Nanobody variants against an archaeal Fido domain-containing protein

The target was a Fido domain-containing protein from Archaea.

Target sequence: MRAIGKKEARRMFGRLKERFGRKKQPTASYNRIEEYNRCRSNIMRVHHLVIVASGEEREVGLEDAVISSAAIDGLCDRIMDCPDWFSKTAVAIDYIANFHPFVEGNKRTALQIAIRLLRNGGYELDDDDETYLFIRNVASGMYDREEVEDWLRCNTHISSL

Starting nanobody sequence: QLQLVETGGGLVKPGGSLRLSCVVSGFKVSLFMMAWVRQAPGKELEWVSSIRGIRGNTYYEDSVKGRFTISTDNAKNTLYLQMSSLKPEDTAVYYCARIWKILPGGSYNHWGQGTQVTVSS

Nothing was measured in the laboratory; all structures and effects on binding were computed.

The first design carried R52V in CDR2 and was predicted to bind more loosely than its parent, the starting nanobody. Arg52 had formed a salt bridge with Glu130 in a target helix. With the short, nonpolar valine, the binder could not be placed reliably, so the contacts did not reveal whether removing arginine or introducing valine was responsible. The mutation was dropped.

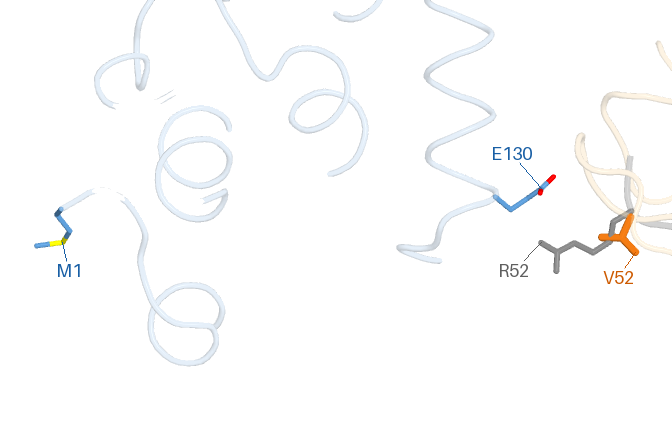
R52V with target Met1 and Glu130, showing the old side chain in gray, the new one in orange and target residues in blue. The close-ups each come from a single predicted structure, whose polar contacts are dashed; the discussion ignores those that don't recur across predictions.

For the CDR1 mutation M33S, the computed verdict was an improved binder. Neither methionine nor serine made a steady contact with the target, but the pose shifted and binder Arg55 gained a backbone hydrogen bond to target Glu130. The benefit was probably indirect, with the smaller side chain letting the loops settle differently. This design became the parent.

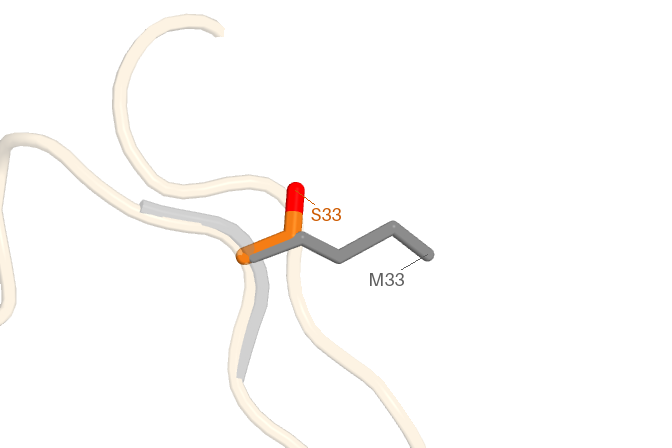
M33S, with the old binder laid onto the new pose and no target residue near enough to draw.

Carrying R98K in CDR3, the binder was expected to bind far worse than the parent. Arg98 had formed a salt bridge with target Asp150, and the lysine design had no dependable pose. Because lysine keeps the positive charge, the result suggested that this site needs the reach or hydrogen-bonding geometry of arginine's guanidinium group. Arg98 was retained.

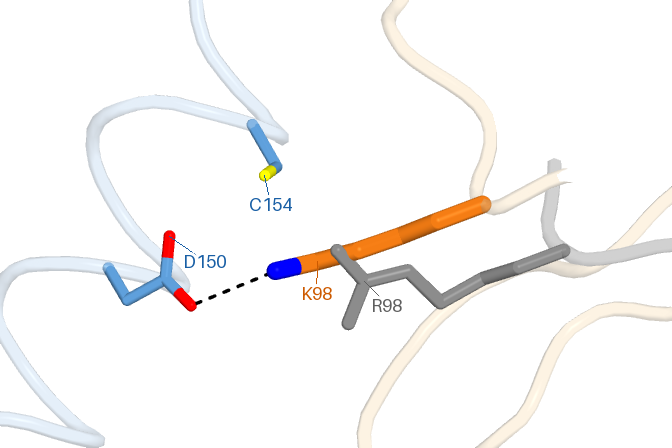
R98K with target Asp150 and Cys154.

The CDR2 mutation R52S brought an improvement in predicted binding. In this parent, Arg52 lay against target Glu130 and formed salt bridges with it and Asp128, whereas serine only grazed Glu130. As the pose shifted, binder Lys101 gained a hydrogen bond to target Asn155, and binder Arg55 lost its backbone bond to Glu130. A small polar residue may have allowed a fit worth more than the salt bridges. R52S was carried forward with M33S.

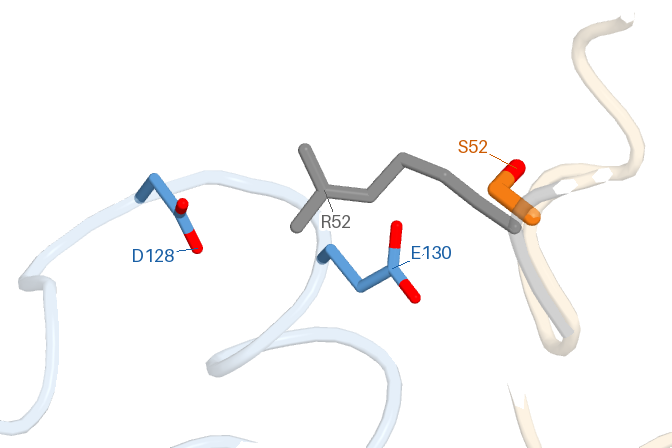
R52S with target Asp128 and Glu130.

For R55T in CDR2 together with L103D in CDR3, the prediction was better binding. Thr55 rested against target Glu130 as arginine had. Leu103 had brushed target Met12 and Ile158, and Asp103 kept only the faint Met12 contact. The binder moved, and its Ser52 gained a hydrogen bond to Glu130. That bond may have helped, although neither mutation could be credited separately. Both joined the parent.

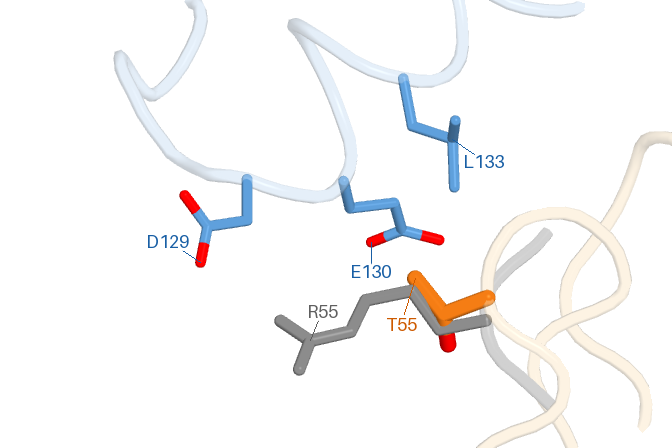
R55T with target Asp129, Glu130 and Leu133.

Against this new parent, the Y108I design lost heavily on predicted affinity. Tyr108 in CDR3 had packed against Met1 and Ala3 in the target's N-terminal loop. Isoleucine held no lasting contact, and the pose changed. The broad aromatic ring probably supplied a surface that a shorter, branched side chain could not. Tyr108 was kept.

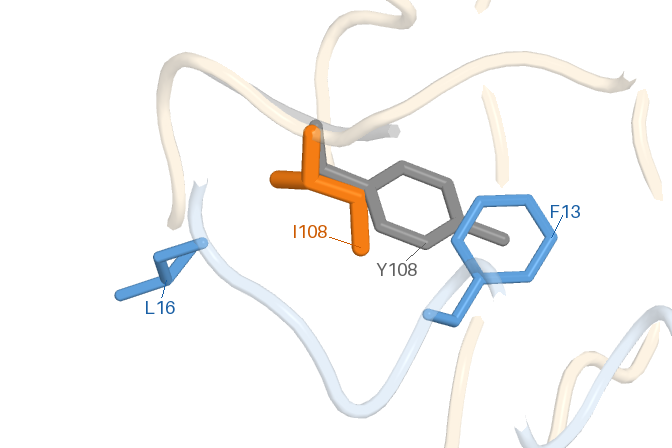
Y108I with target Phe13 and Leu16, the old binder laid onto the new pose.

The next design combined G105Y and Y108V in CDR3 and was modelled as a far looser binder than the parent. Gly105 had scarcely reached target Met1, while Tyr105 lay against target Arg15. Val108 lost the packing on Met1 and Ala3. In the shifted pose, hydrogen bonds from binder Trp100 to the target Arg153 backbone and from binder Lys101 to target Asn155 disappeared. Given the Y108I result, losing Tyr108 could have sufficed, leaving the effect of G105Y unknown. Neither was kept.

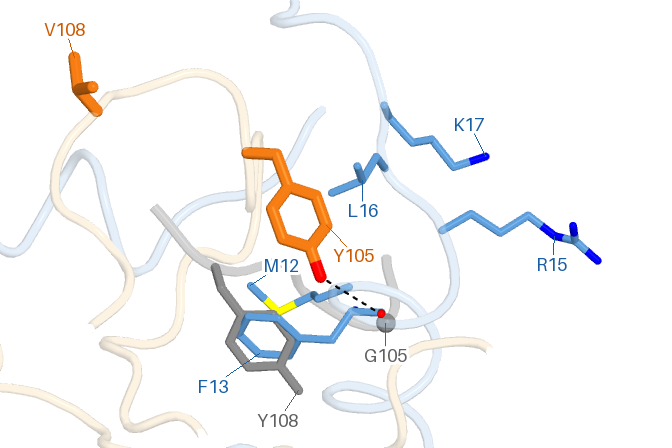
G105Y and Y108V with target Met12, Phe13, Arg15, Leu16 and Lys17, the old binder laid onto the new pose.

For W100N with I102A, both in CDR3, the computed verdict was an impaired binder. Trp100 had packed against target Ala9, Phe13 and Cys154 and hydrogen-bonded to the Arg153 backbone; asparagine only skimmed Arg153 and Cys154. Ile102 had contacted target Tyr123 and Ile158 and paired backbones with Ile158; alanine made only a backbone bond to Cys154. Binder Lys101 also lost its hydrogen bond to target Asn155. Reduced hydrophobic packing was a likely cause, though it could not be assigned to either position. The parent was unchanged.

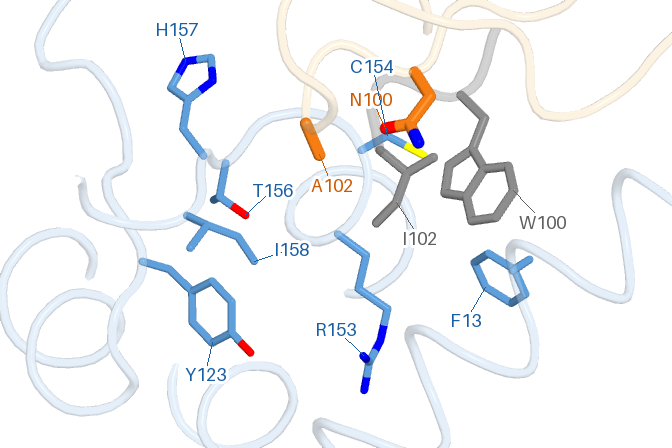
W100N and I102A with target residues including Phe13, Tyr123, Arg153, Cys154 and Ile158.

Carrying G106D in CDR3, the binder was predicted to bind worse than the parent. Gly106 had lightly touched target Arg2, and aspartate found no stable partner. The pose moved, costing binder Trp100 its bond to the target Arg153 backbone, and binder Lys101 its salt bridge to target Glu130 and hydrogen bond to Asn155. Glycine may permit a loop shape that positions these residues, and it was retained.

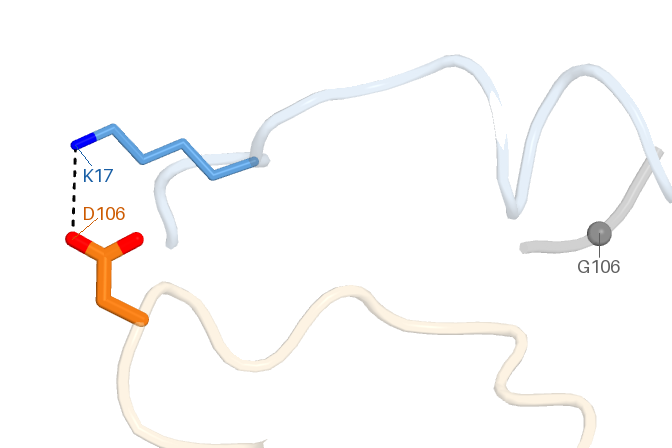
G106D with target Lys17, the old binder laid onto the new pose.

The CDR1 mutation L31R caused a steep decline in computed binding. Leu31 had nestled against target Phe134, Tyr143, Glu147 and Trp151, with a backbone hydrogen bond to Trp151. No reliable placement emerged for the arginine design. A long, charged side chain was presumably a poor match for this largely aromatic patch, and leucine stayed.

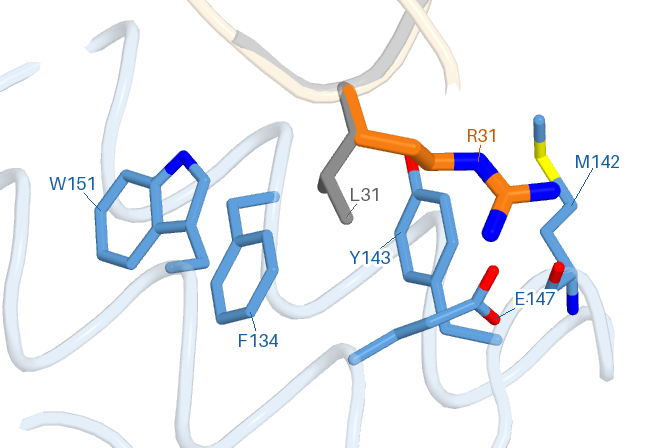
L31R with target Phe134, Met142, Tyr143, Glu147 and Trp151, the variant laid onto the earlier design's pose.

For S50Y in CDR2 together with W100L in CDR3, the prediction was worse binding. Position 50 had no steady target contact as either residue. In an altered pose, Leu100 still touched target Cys154 but lacked tryptophan's packing on Ala9 and Phe13 and its bond to the Arg153 backbone. Leucine's smaller size and lack of a side-chain donor could explain this, although an indirect effect of Tyr50 was not excluded. Both were discarded.

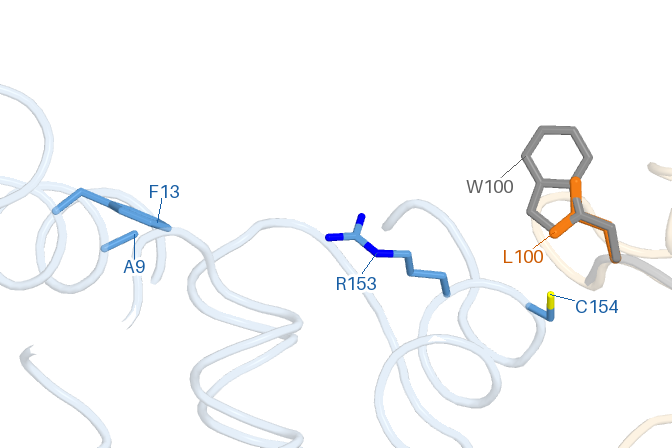
W100L with target Ala9, Phe13, Arg153 and Cys154.

Against the parent, the design with I102L and N109D in CDR3 lost on predicted affinity. Leu102 preserved the packing on target Tyr123 and Ile158, but its backbone hydrogen bond went to Thr156 instead of Ile158. Residue 109 made marginal contact with target Cys154 before and after. Either the altered backbone pairing or the added negative charge may have been responsible, and neither mutation was adopted.

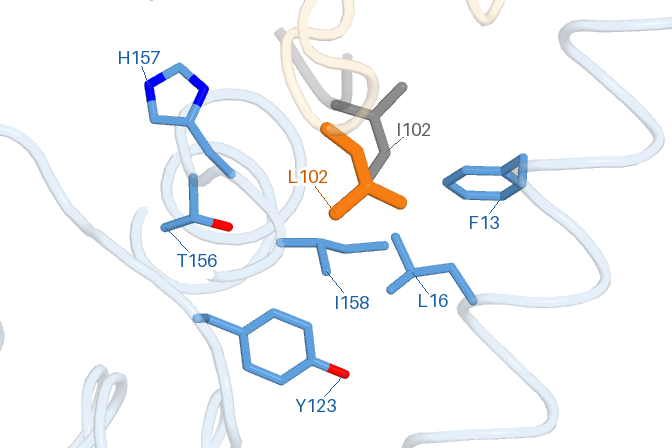
I102L with target residues including Tyr123, Thr156 and Ile158.

The design with K28G in CDR1 was modelled as a much looser binder than the parent. Lys28 had lain against target Glu147, formed a salt bridge with it and hydrogen-bonded to the Met142 backbone. Glycine kept none of these contacts, and the pose shifted. New packing between binder Arg98 and target Cys154 apparently did not compensate for the missing polar anchor. Lys28 was retained.

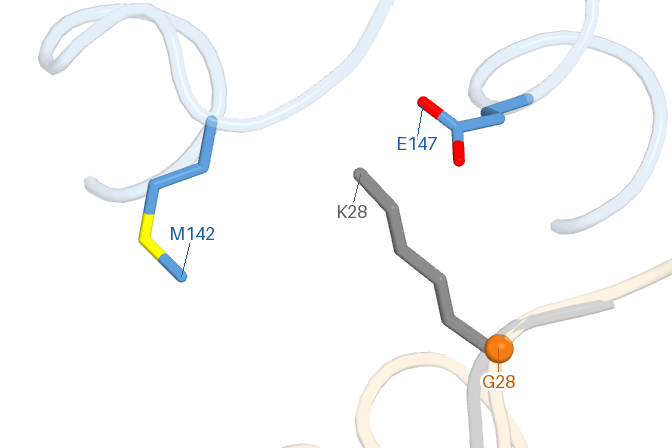
K28G with target Met142 and Glu147.

For I54W in CDR2, the computed verdict was a severely impaired binder. Ile54 had sat against the target's helical Glu130, Leu133 and Phe134. Tryptophan contacted Leu133, Phe134 and Trp151 and bonded to the Glu130 backbone, but the binder moved. Its Thr55 gained packing on Leu133, and its Asn57 and Tyr59 gained hydrogen bonds to Glu130, while Ser52 and Lys101 lost their respective hydrogen bond and salt bridge to that glutamate. The bulky ring probably forced a poorer arrangement despite the new contacts, and Ile54 stayed.

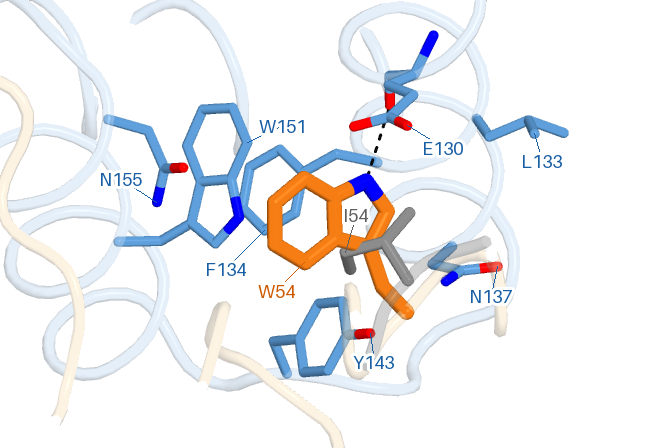
I54W with target residues including Glu130, Leu133, Phe134 and Trp151.

Carrying S107T in CDR3, the binder was expected to bind about as well as the parent. Ser107 had rested against target Ile4, whereas threonine made no persistent contact. The interaction with Ile4 therefore seemed to contribute little. The parent was left as it was.

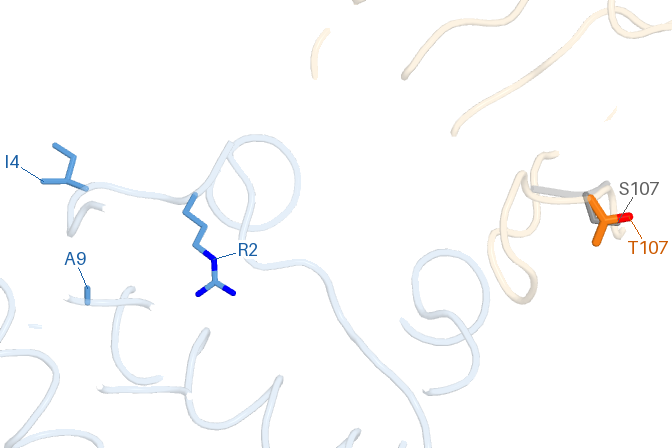
S107T with target Arg2, Ile4 and Ala9.

The CDR3 mutation I102Y produced a large decline in predicted binding. The packing on target Tyr123 and Ile158 and the backbone pairing with Ile158 were lost, and in the shifted pose tyrosine lay against target His157. The ring was probably too large for the space isoleucine had occupied among these loop residues. The mutation was dropped.

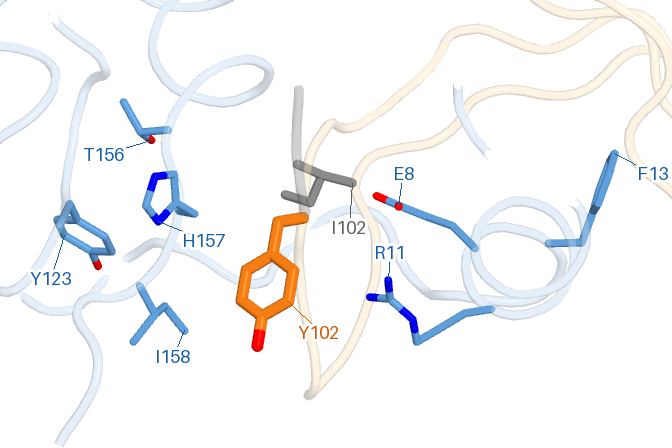
I102Y with target residues including Tyr123, His157 and Ile158.

For I102E at the same position, the prediction was worse binding than the parent. Glutamate formed a salt bridge with target Arg19 and still touched Ile158, but gave up the Tyr123 contact and the backbone pairing. The new charge pair apparently could not replace a close hydrophobic fit, and Ile102 was kept.

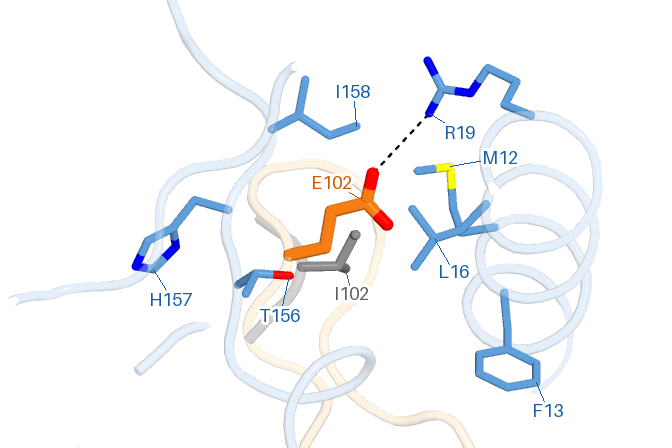
I102E with target residues including Phe13, Leu16, Arg19 and Ile158.

The best design overall carried M33S, R52S, R55T and L103D. It was predicted to bind far better than the starting nanobody, and its interface was modelled with moderate confidence.

Final nanobody sequence: QLQLVETGGGLVKPGGSLRLSCVVSGFKVSLFSMAWVRQAPGKELEWVSSISGITGNTYYEDSVKGRFTISTDNAKNTLYLQMSSLKPEDTAVYYCARIWKIDPGGSYNHWGQGTQVTVSS

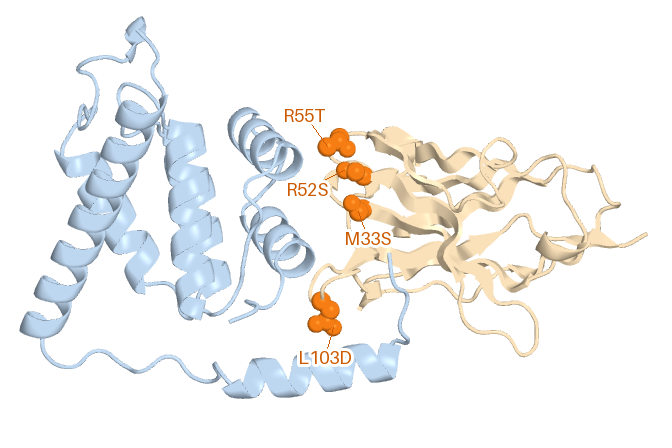
The final complex, with the target in pale blue, the binder in pale orange and side chains that differ from the start as orange spheres.

The predictions favored a binder with closely fitted hydrophobic residues supported by specific charge pairs. In CDR1 and CDR2, this meant medium-sized aliphatic side chains: Leu31 against target Phe134, Tyr143 and Trp151, and Ile54 against target Leu133 and Phe134. In CDR3, it meant Ile102 against target Tyr123 and Ile158, aromatic Tyr108 at the target's N-terminus, and probably the large ring of Trp100, which was only changed alongside other residues. Binder Lys28 and Arg98 supplied positive partners for target Glu147 and Asp150. Binder Phe32 and Lys101 also lined the interface but were never varied.

Around these anchors, the predictions favored serine at binder positions 33 and 52, glycine at 106, and Thr55 with Asp103 as a pair. They argued against bulky aromatics at 54 or 102, arginine at 31, glutamate at 102, valine at 52, branched aliphatic residues at 108, removal of the side chain at 28, and even the conservative exchange of arginine for lysine at 98.